# Mutating a minibinder against a DUF86 protein

The starting design was a 63-residue minibinder that laid its fourth helix against a helical face of the target, a DUF86 domain-containing protein from Cyanophyceae.

Target sequence: MPSRDWRLRLQDILESISEIEQRTKAMTFEEFAKNQTNIKAVLYDFIIIGEATRNVPKEIQSRYPLIPWRLMAGMRNVATHEYFQVNLSRIWATIREDLPTLVPQIQEVLSREKKQNSCGAFVIFRVC

Starting binder: MPELARRLSWEDLEKMSMSELSMLIDMAEDWLERNPGSPDAEAVDDFLQDAVYFLRFKKMQQQ

Predicted complex (target, then binder):
């Protein structure tokens, strides 16, 4: 059953991407690879993105087929396997090549999939 | 398909070609469509996620 909070999961995804981008945007791969604190922080955010994506209803995902939902859901697996296998170049490629394009795509879903159960146009003075 | 998903490791998928990964992805998607209530569906979907990741990475390497 889809959660009523799936919009919060999309917001979690955006927040996690923002944290990764803020952490890494001024560094090189060599700087990223040398600092275990940065690596662990990014892997934690990968786990959040993967878990949050798995809680987005299939119905929503099917409406946006150009969004790589399956790739996003798999980011948890990337985090767990790369921790043991330490292939940081694939982590870095994901940060630089995939994350920037996801932001506007997820923002579009949030914009278009407004919750109908909120205070609608008839209740402009309602305290919600 | 569930047996194949259990047998192929992360390292096996890493070594596969783009055409092999594409074939595995198609097979897993078809199986999931035909078996939505299967107790194996979560494991097959998890395997599919790994295959998609490696296909994406191989596409990036082609620049």
């Amino acid at each position: 059953m889809p959660s009523r909070d799936w919009r919060l999961r999309l917001q979690d995804i955006l927040e996690s991407i923002s944290e990764i981008e803020q952490r890494t945007k001024a560094m090189t791969f060599e700087e990223f690879a040398k600092n275990q604190t940065n690596i662990k922080a990014v892997l934690y955010d990968f786990i959040i993105i993967g878990e949050a994506t798995r809680n987005v209803p299939k119905e929503i995902q099917s409406r946006y087929p150009l969004i790589p939902w399956r790739l996003m859901a798999g980011m948890r697996n990337v985090a767990t396997h790369e921790y043991f296998q330490v292939n940081l170049s694939r982590i870095w490629a994901t940060i630089r090549e995939d994350l920037p394009t996801l932001v506007p795509q997820i923002q579009e879903v949030l914009s278009r999939e407004k919750k109908q159960n909120s205070c609608g146009a008839f209740v402009i003075f309602r305290v919600c | 398909m569930p047996e194949l998903a259990r047998r192929l490791s992360w390292e096996d998928l890493e070594k596969m070609s783009m055409s092999e990964l594409s074939m595995l992805i198609d097979m897993a998607e078809d199986w999931l469509e035909r078996n939505p209530g299967s107790p194996d569906a979560e494991a097959v979907d998890d395997f599919l996620q790994d295959a998609v990741y490696f296909l994406r990475f191989k596409k990036m390497q082609q620049q």

Along that helix, binder Asp45, Asp46 and Arg56 formed salt bridges with target Arg70, Arg54 and Asp98, respectively, while binder Val52 and Tyr53 covered target Leu71. The second helix contributed Trp10, Glu11 and Glu14. All structures and binding changes here were computed, not measured.

## Phe57 to Val

Binder Phe57, on the fourth helix, rested against target Arg90. In the prediction, valine appeared detrimental to binding, and the starting design remained the running best. The valine could not be placed reliably, so its shorter reach is only a possible explanation.

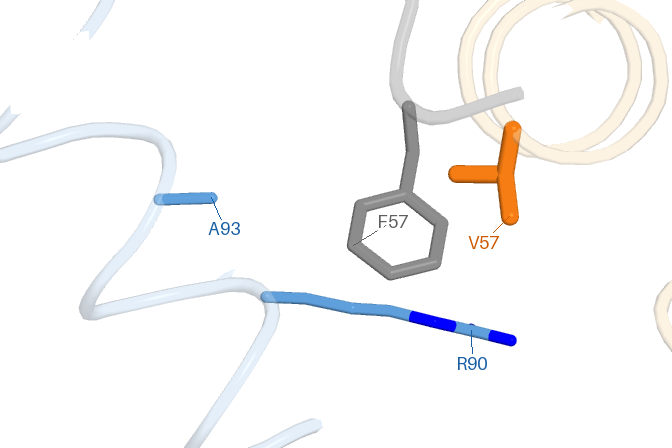
Phe57 to Val near target Arg90 and Ala93, with the old side chain gray, the new one orange and target residues blue. Dashes in these pictures mark polar contacts in a single prediction; the text goes by what most predictions agree on, which may be fewer bonds.

## Phe57 to Trp

The same ring beside target Arg90 became tryptophan. Tighter binding was computed for this variant, which became the running best. Trp57 touched target Ser89 and Ala93 as well as Arg90, suggesting that this patch rewarded a broad side chain.

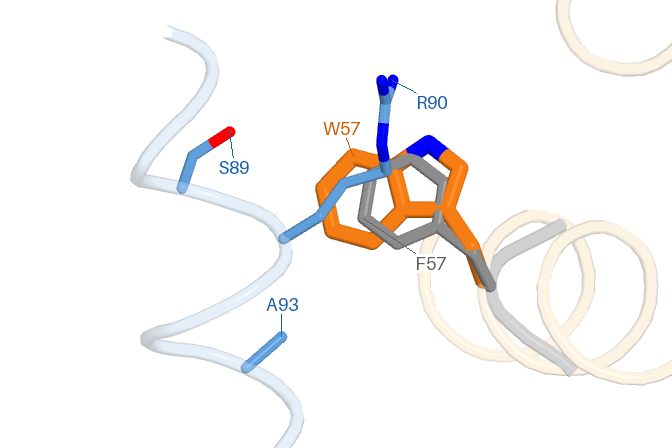
Phe57 to Trp, with target Ser89, Arg90 and Ala93.

## Gln49 to Asn

Binder Gln49, on the fourth helix, hydrogen-bonded to target Arg54 and lay over Ala73 and Gly74. Put simply, asparagine was predicted to make the binder stick more tightly, and it was kept. Asn49 stayed against target Gly74 and bonded to Arg70, which lost its salt bridge to binder Glu29. The shorter amide may have fitted better against the target helix.

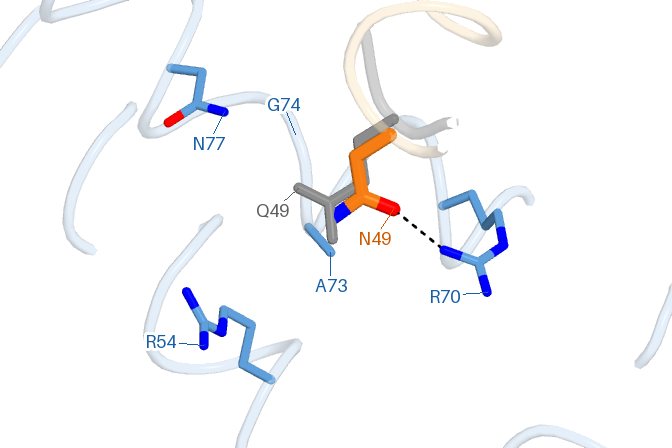
Gln49 to Asn, with target Arg54, Arg70 and Gly74.

## Trp10 to Thr

From the second helix, binder Trp10 leaned on target Asn77, Val78 and His81. Per the model, binding with threonine moved sharply downward, so tryptophan stayed. Thr10 reached only target His81, probably being too small to cover the same surface.

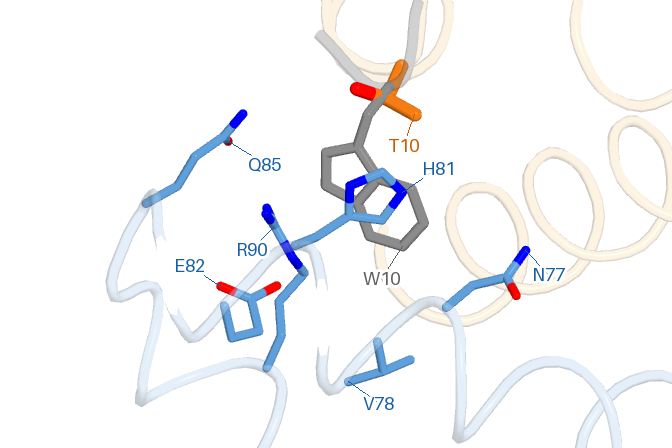
Trp10 to Thr, with target Asn77, Val78 and His81.

## Trp10 to Tyr, Tyr53 to Met and Phe54 to Leu

Binder Trp10 changed along with two fourth-helix residues: Tyr53, which touched target Val78 and hydrogen-bonded to Glu82 and Arg90, and Phe54, which grazed target Arg90. Predicted binding strength seemed far higher than for the running best, and all three mutations were carried forward.

Tyr10 touched target His81 and hydrogen-bonded to Glu82, Met53 settled against target Leu71, Gly74 and Val78, and Leu54 remained peripheral. Binder Asp46 and Asp50 gained hydrogen bonds to target Asn77 and His81, respectively, although binder Glu14 now sat near the like-charged target Glu82. Flexible methionine plausibly suited the nonpolar patch, but no single mutation could be credited.

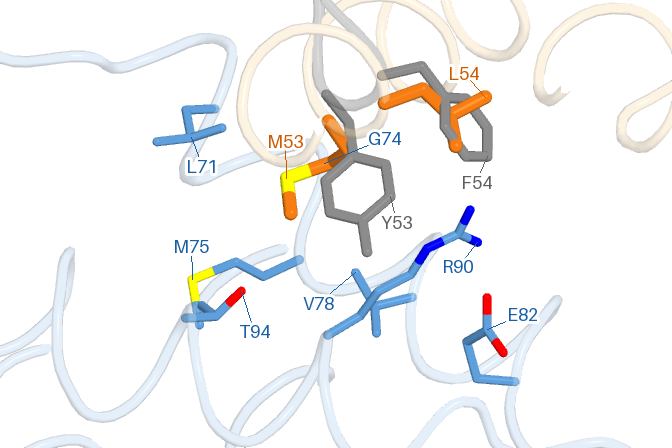
Tyr53 to Met and Phe54 to Leu, with target Leu71, Gly74, Val78, Glu82 and Arg90.

## Arg56 to Tyr

Binder Arg56 lay against target Leu71 and formed a salt bridge with Asp98. Tyrosine appeared harmful to modelled binding and was dropped. It touched both residues but offered a neutral hydrogen bond in place of the charge pair. That exchange may explain the decline, along with binder Trp57 losing hydrogen bonds to target Arg90 and Thr94.

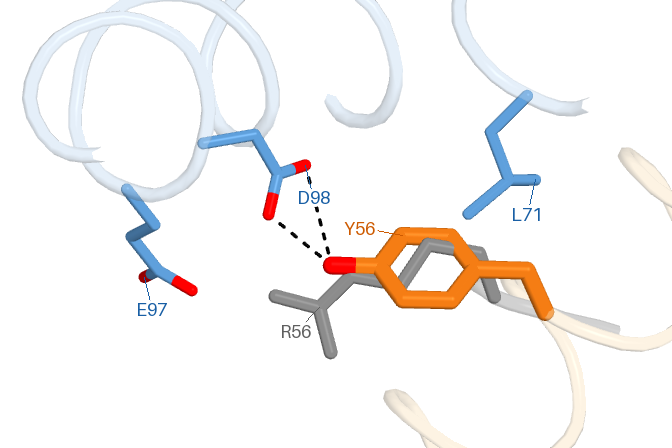
Arg56 to Tyr, with target Leu71, Glu97 and Asp98.

## Met60 to Ile

Late in the fourth helix, binder Met60 contacted target Ala93 and Glu97. The computation gave tighter binding for isoleucine, which joined the running best. Ile60 had the same partners, and binder Tyr10 lost its hydrogen bond to target Glu82, so the contacts did not explain the gain.

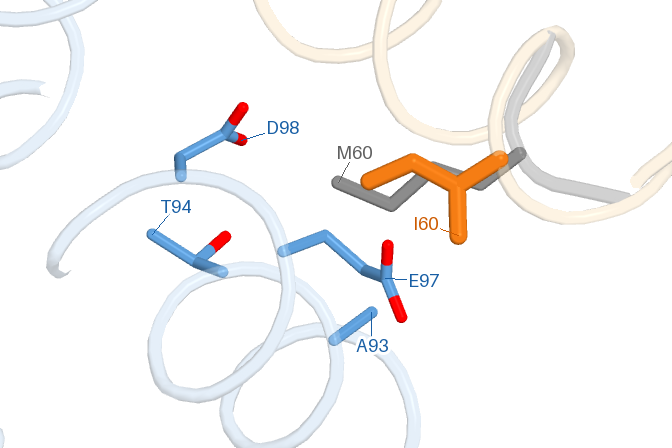
Met60 to Ile, with target Ala93 and Glu97.

## Met53 to Glu

Binder Met53 nestled among target Leu71, Gly74, Met75 and Val78. Glutamate was predicted to make the binder stick far less tightly, so methionine stayed. Of those target residues, Glu53 touched only Val78. A carboxylate is costly to pull out of water, and this nonpolar patch probably offered little in return.

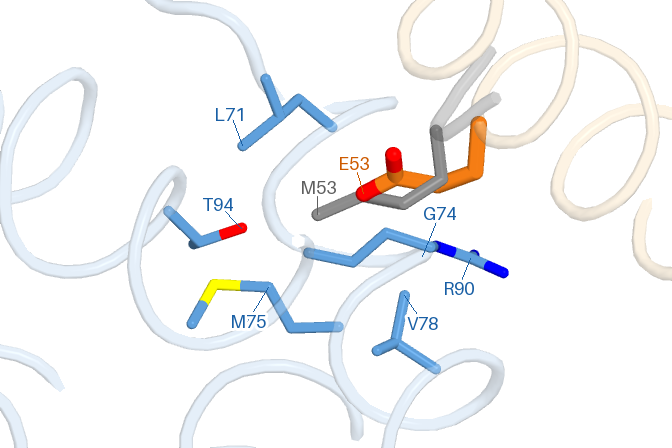
Met53 to Glu, with target Leu71, Gly74, Met75 and Val78.

## Asp45 to Thr

Binder Asp45 now formed salt bridges with target Arg54 and Arg70. With threonine, modelled binding fell steeply relative to the running best, and the variant was discarded. Thr45 only brushed target Arg70, suggesting that these arginines needed a negative charge here.

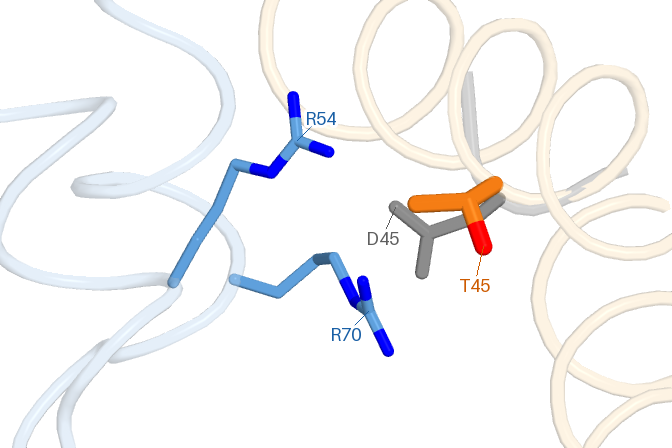
Asp45 to Thr, with target Arg54 and Arg70.

## Leu48 to Met

One helical turn along, binder Leu48 rested on target Arg70. Computed binding strength for the methionine variant seemed about level with the running best, which kept leucine. Met48 made the same contact, so either nonpolar chain apparently served.

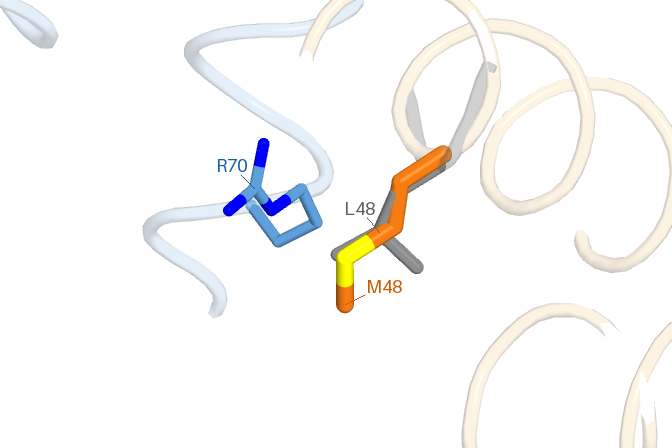
Leu48 to Met, with target Arg70.

## Asn49 to Gln

Binder Asn49 by now hydrogen-bonded to target Arg70 and Asn77 while lying over Ala73 and Gly74. Restoring glutamine appeared detrimental to predicted binding, so asparagine remained. Gln49 still covered target Ala73 and Gly74 but lost the hydrogen bonds, perhaps because its extra carbon carried the amide out of position.

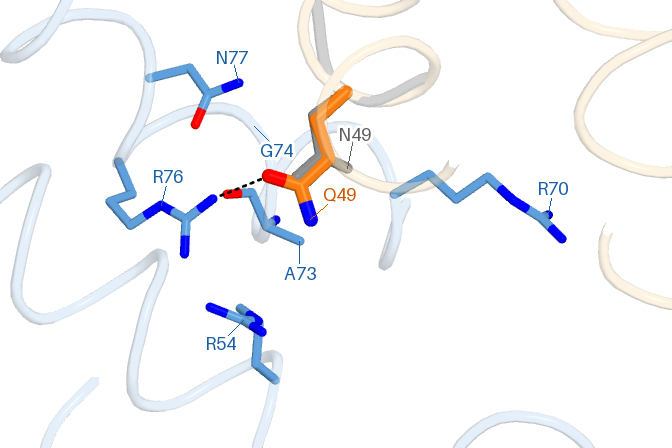
Asn49 to Gln, with target Arg70, Ala73, Gly74 and Asn77.

## Asn49 to Glu

Glutamate next replaced the binder amide that linked target Arg70 and Asn77. Weaker binding was computed, and the running best stood. Glu49 formed a salt bridge with target Arg54, but this apparently did not repay the loss of asparagine's hydrogen bonds.

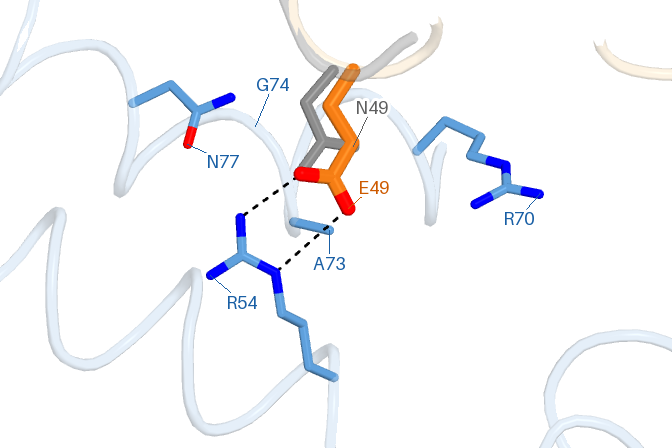
Asn49 to Glu, with target Arg54, Arg70 and Asn77.

## Asp50 to Asn, Trp57 to Ile and Lys59 to Ala

On the binder's fourth helix, Asp50 hydrogen-bonded to target Asn77 and His81, Trp57 bonded to target Thr94 and the Arg90 backbone, and Lys59 had no lasting partner. Together, the mutations were predicted to make the binder stick much less tightly, and none was kept.

Asn50 held target Asn77 but lost His81, and Ala59 made no stable contact. Ile57 still touched target Val78 and Arg90, but its side chain could not hydrogen-bond. Losing the large ring may have mattered, as with valine earlier, though this variant did not isolate it.

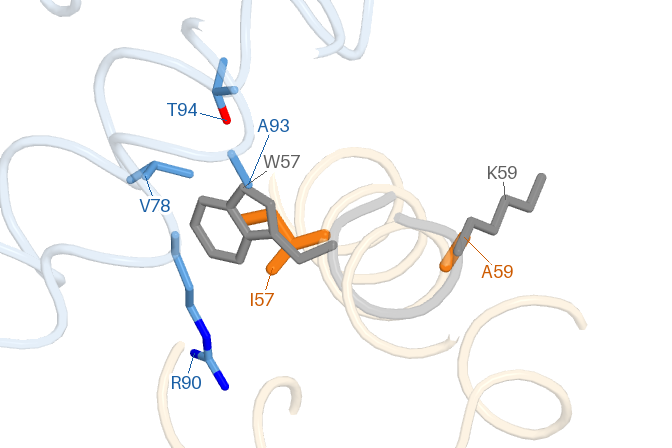
Trp57 to Ile and Lys59 to Ala, with target Val78, Arg90, Ala93 and Thr94.

## Asn49 to Val

Binder Asn49, still bonded to target Arg70 and Asn77, became valine. Per the model, binding moved downward, and asparagine was retained. Val49 touched target Arg70 and Gly74, while the Arg70 salt bridge shifted from binder Asp45 to Glu29. The missing amide hydrogen bonds were again a likely cause.

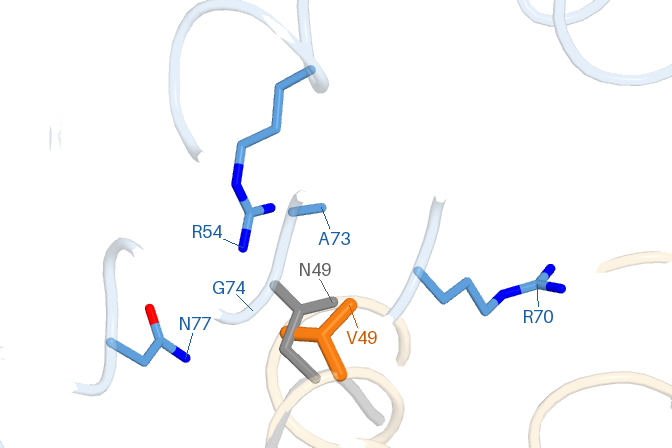
Asn49 to Val, with target Arg70, Gly74 and Asn77.

## Asp46 to Asn

Binder Asp46 hydrogen-bonded to target Asn77, partly through backbone atoms. Predicted binding with asparagine seemed roughly level with the running best, so aspartate stayed. Asn46 preserved those bonds, suggesting that charge mattered little here. Binder Asn49 lost its bond to target Asn77, so that bond alone was probably dispensable.

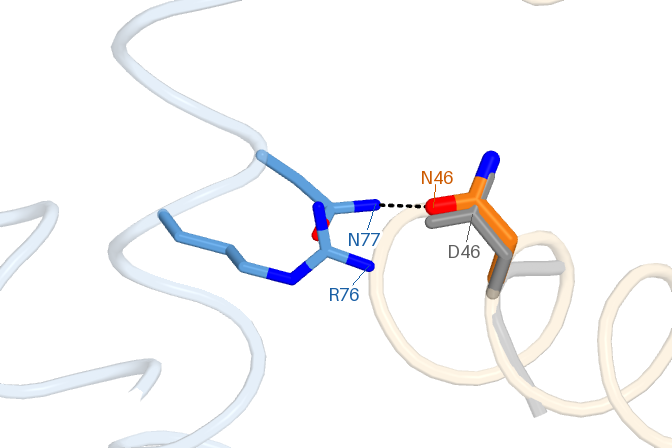
Asp46 to Asn, with target Arg76 and Asn77.

## Leu54 to Glu

Binder Leu54 only skimmed target Arg90. Glutamate appeared detrimental to computed binding and was not adopted. Glu54 gained a salt bridge to target Arg90, but binder Trp57 lost its hold on target Val78 and the Arg90 backbone. The new charge pair may have disturbed a more valuable neighbor.

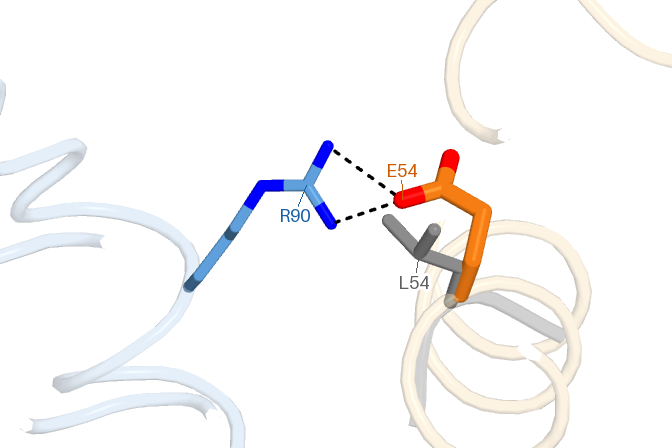
Leu54 to Glu, with target Arg90.

## The final design and what the target favors

The overall best carried Trp10 to Tyr, Gln49 to Asn, Tyr53 to Met, Phe54 to Leu, Phe57 to Trp and Met60 to Ile. Its interface was confidently modelled, and its predicted binding was far stronger than at the start.

Final binder: MPELARRLSYEDLEKMSMSELSMLIDMAEDWLERNPGSPDAEAVDDFLNDAVMLLRWKKIQQQ

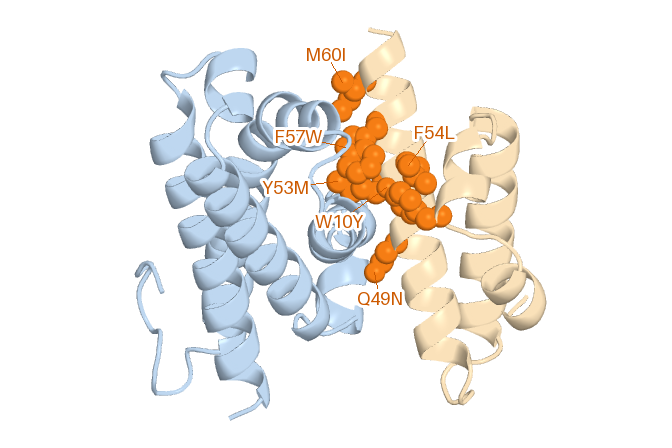
The final complex, with the target pale blue, the binder pale orange and side chains that differ from the start as orange spheres.

The predictions favored a binder helix with a nonpolar center between complementary charges: Met53 on the target's Leu71, Met75 and Val78 patch, Asp45 facing target Arg54 and Arg70, and Arg56 facing target Asp98. Elsewhere on the binder, they preferred a short amide at 49, tryptophan at 57, isoleucine over methionine at 60 and an aromatic ring at 10, while tolerating conservative changes at 46 and 48. They disfavored small side chains at 10 or 57, loss of charge at 45 or 56, and glutamate at 49, 53 or 54, even where it added a salt bridge.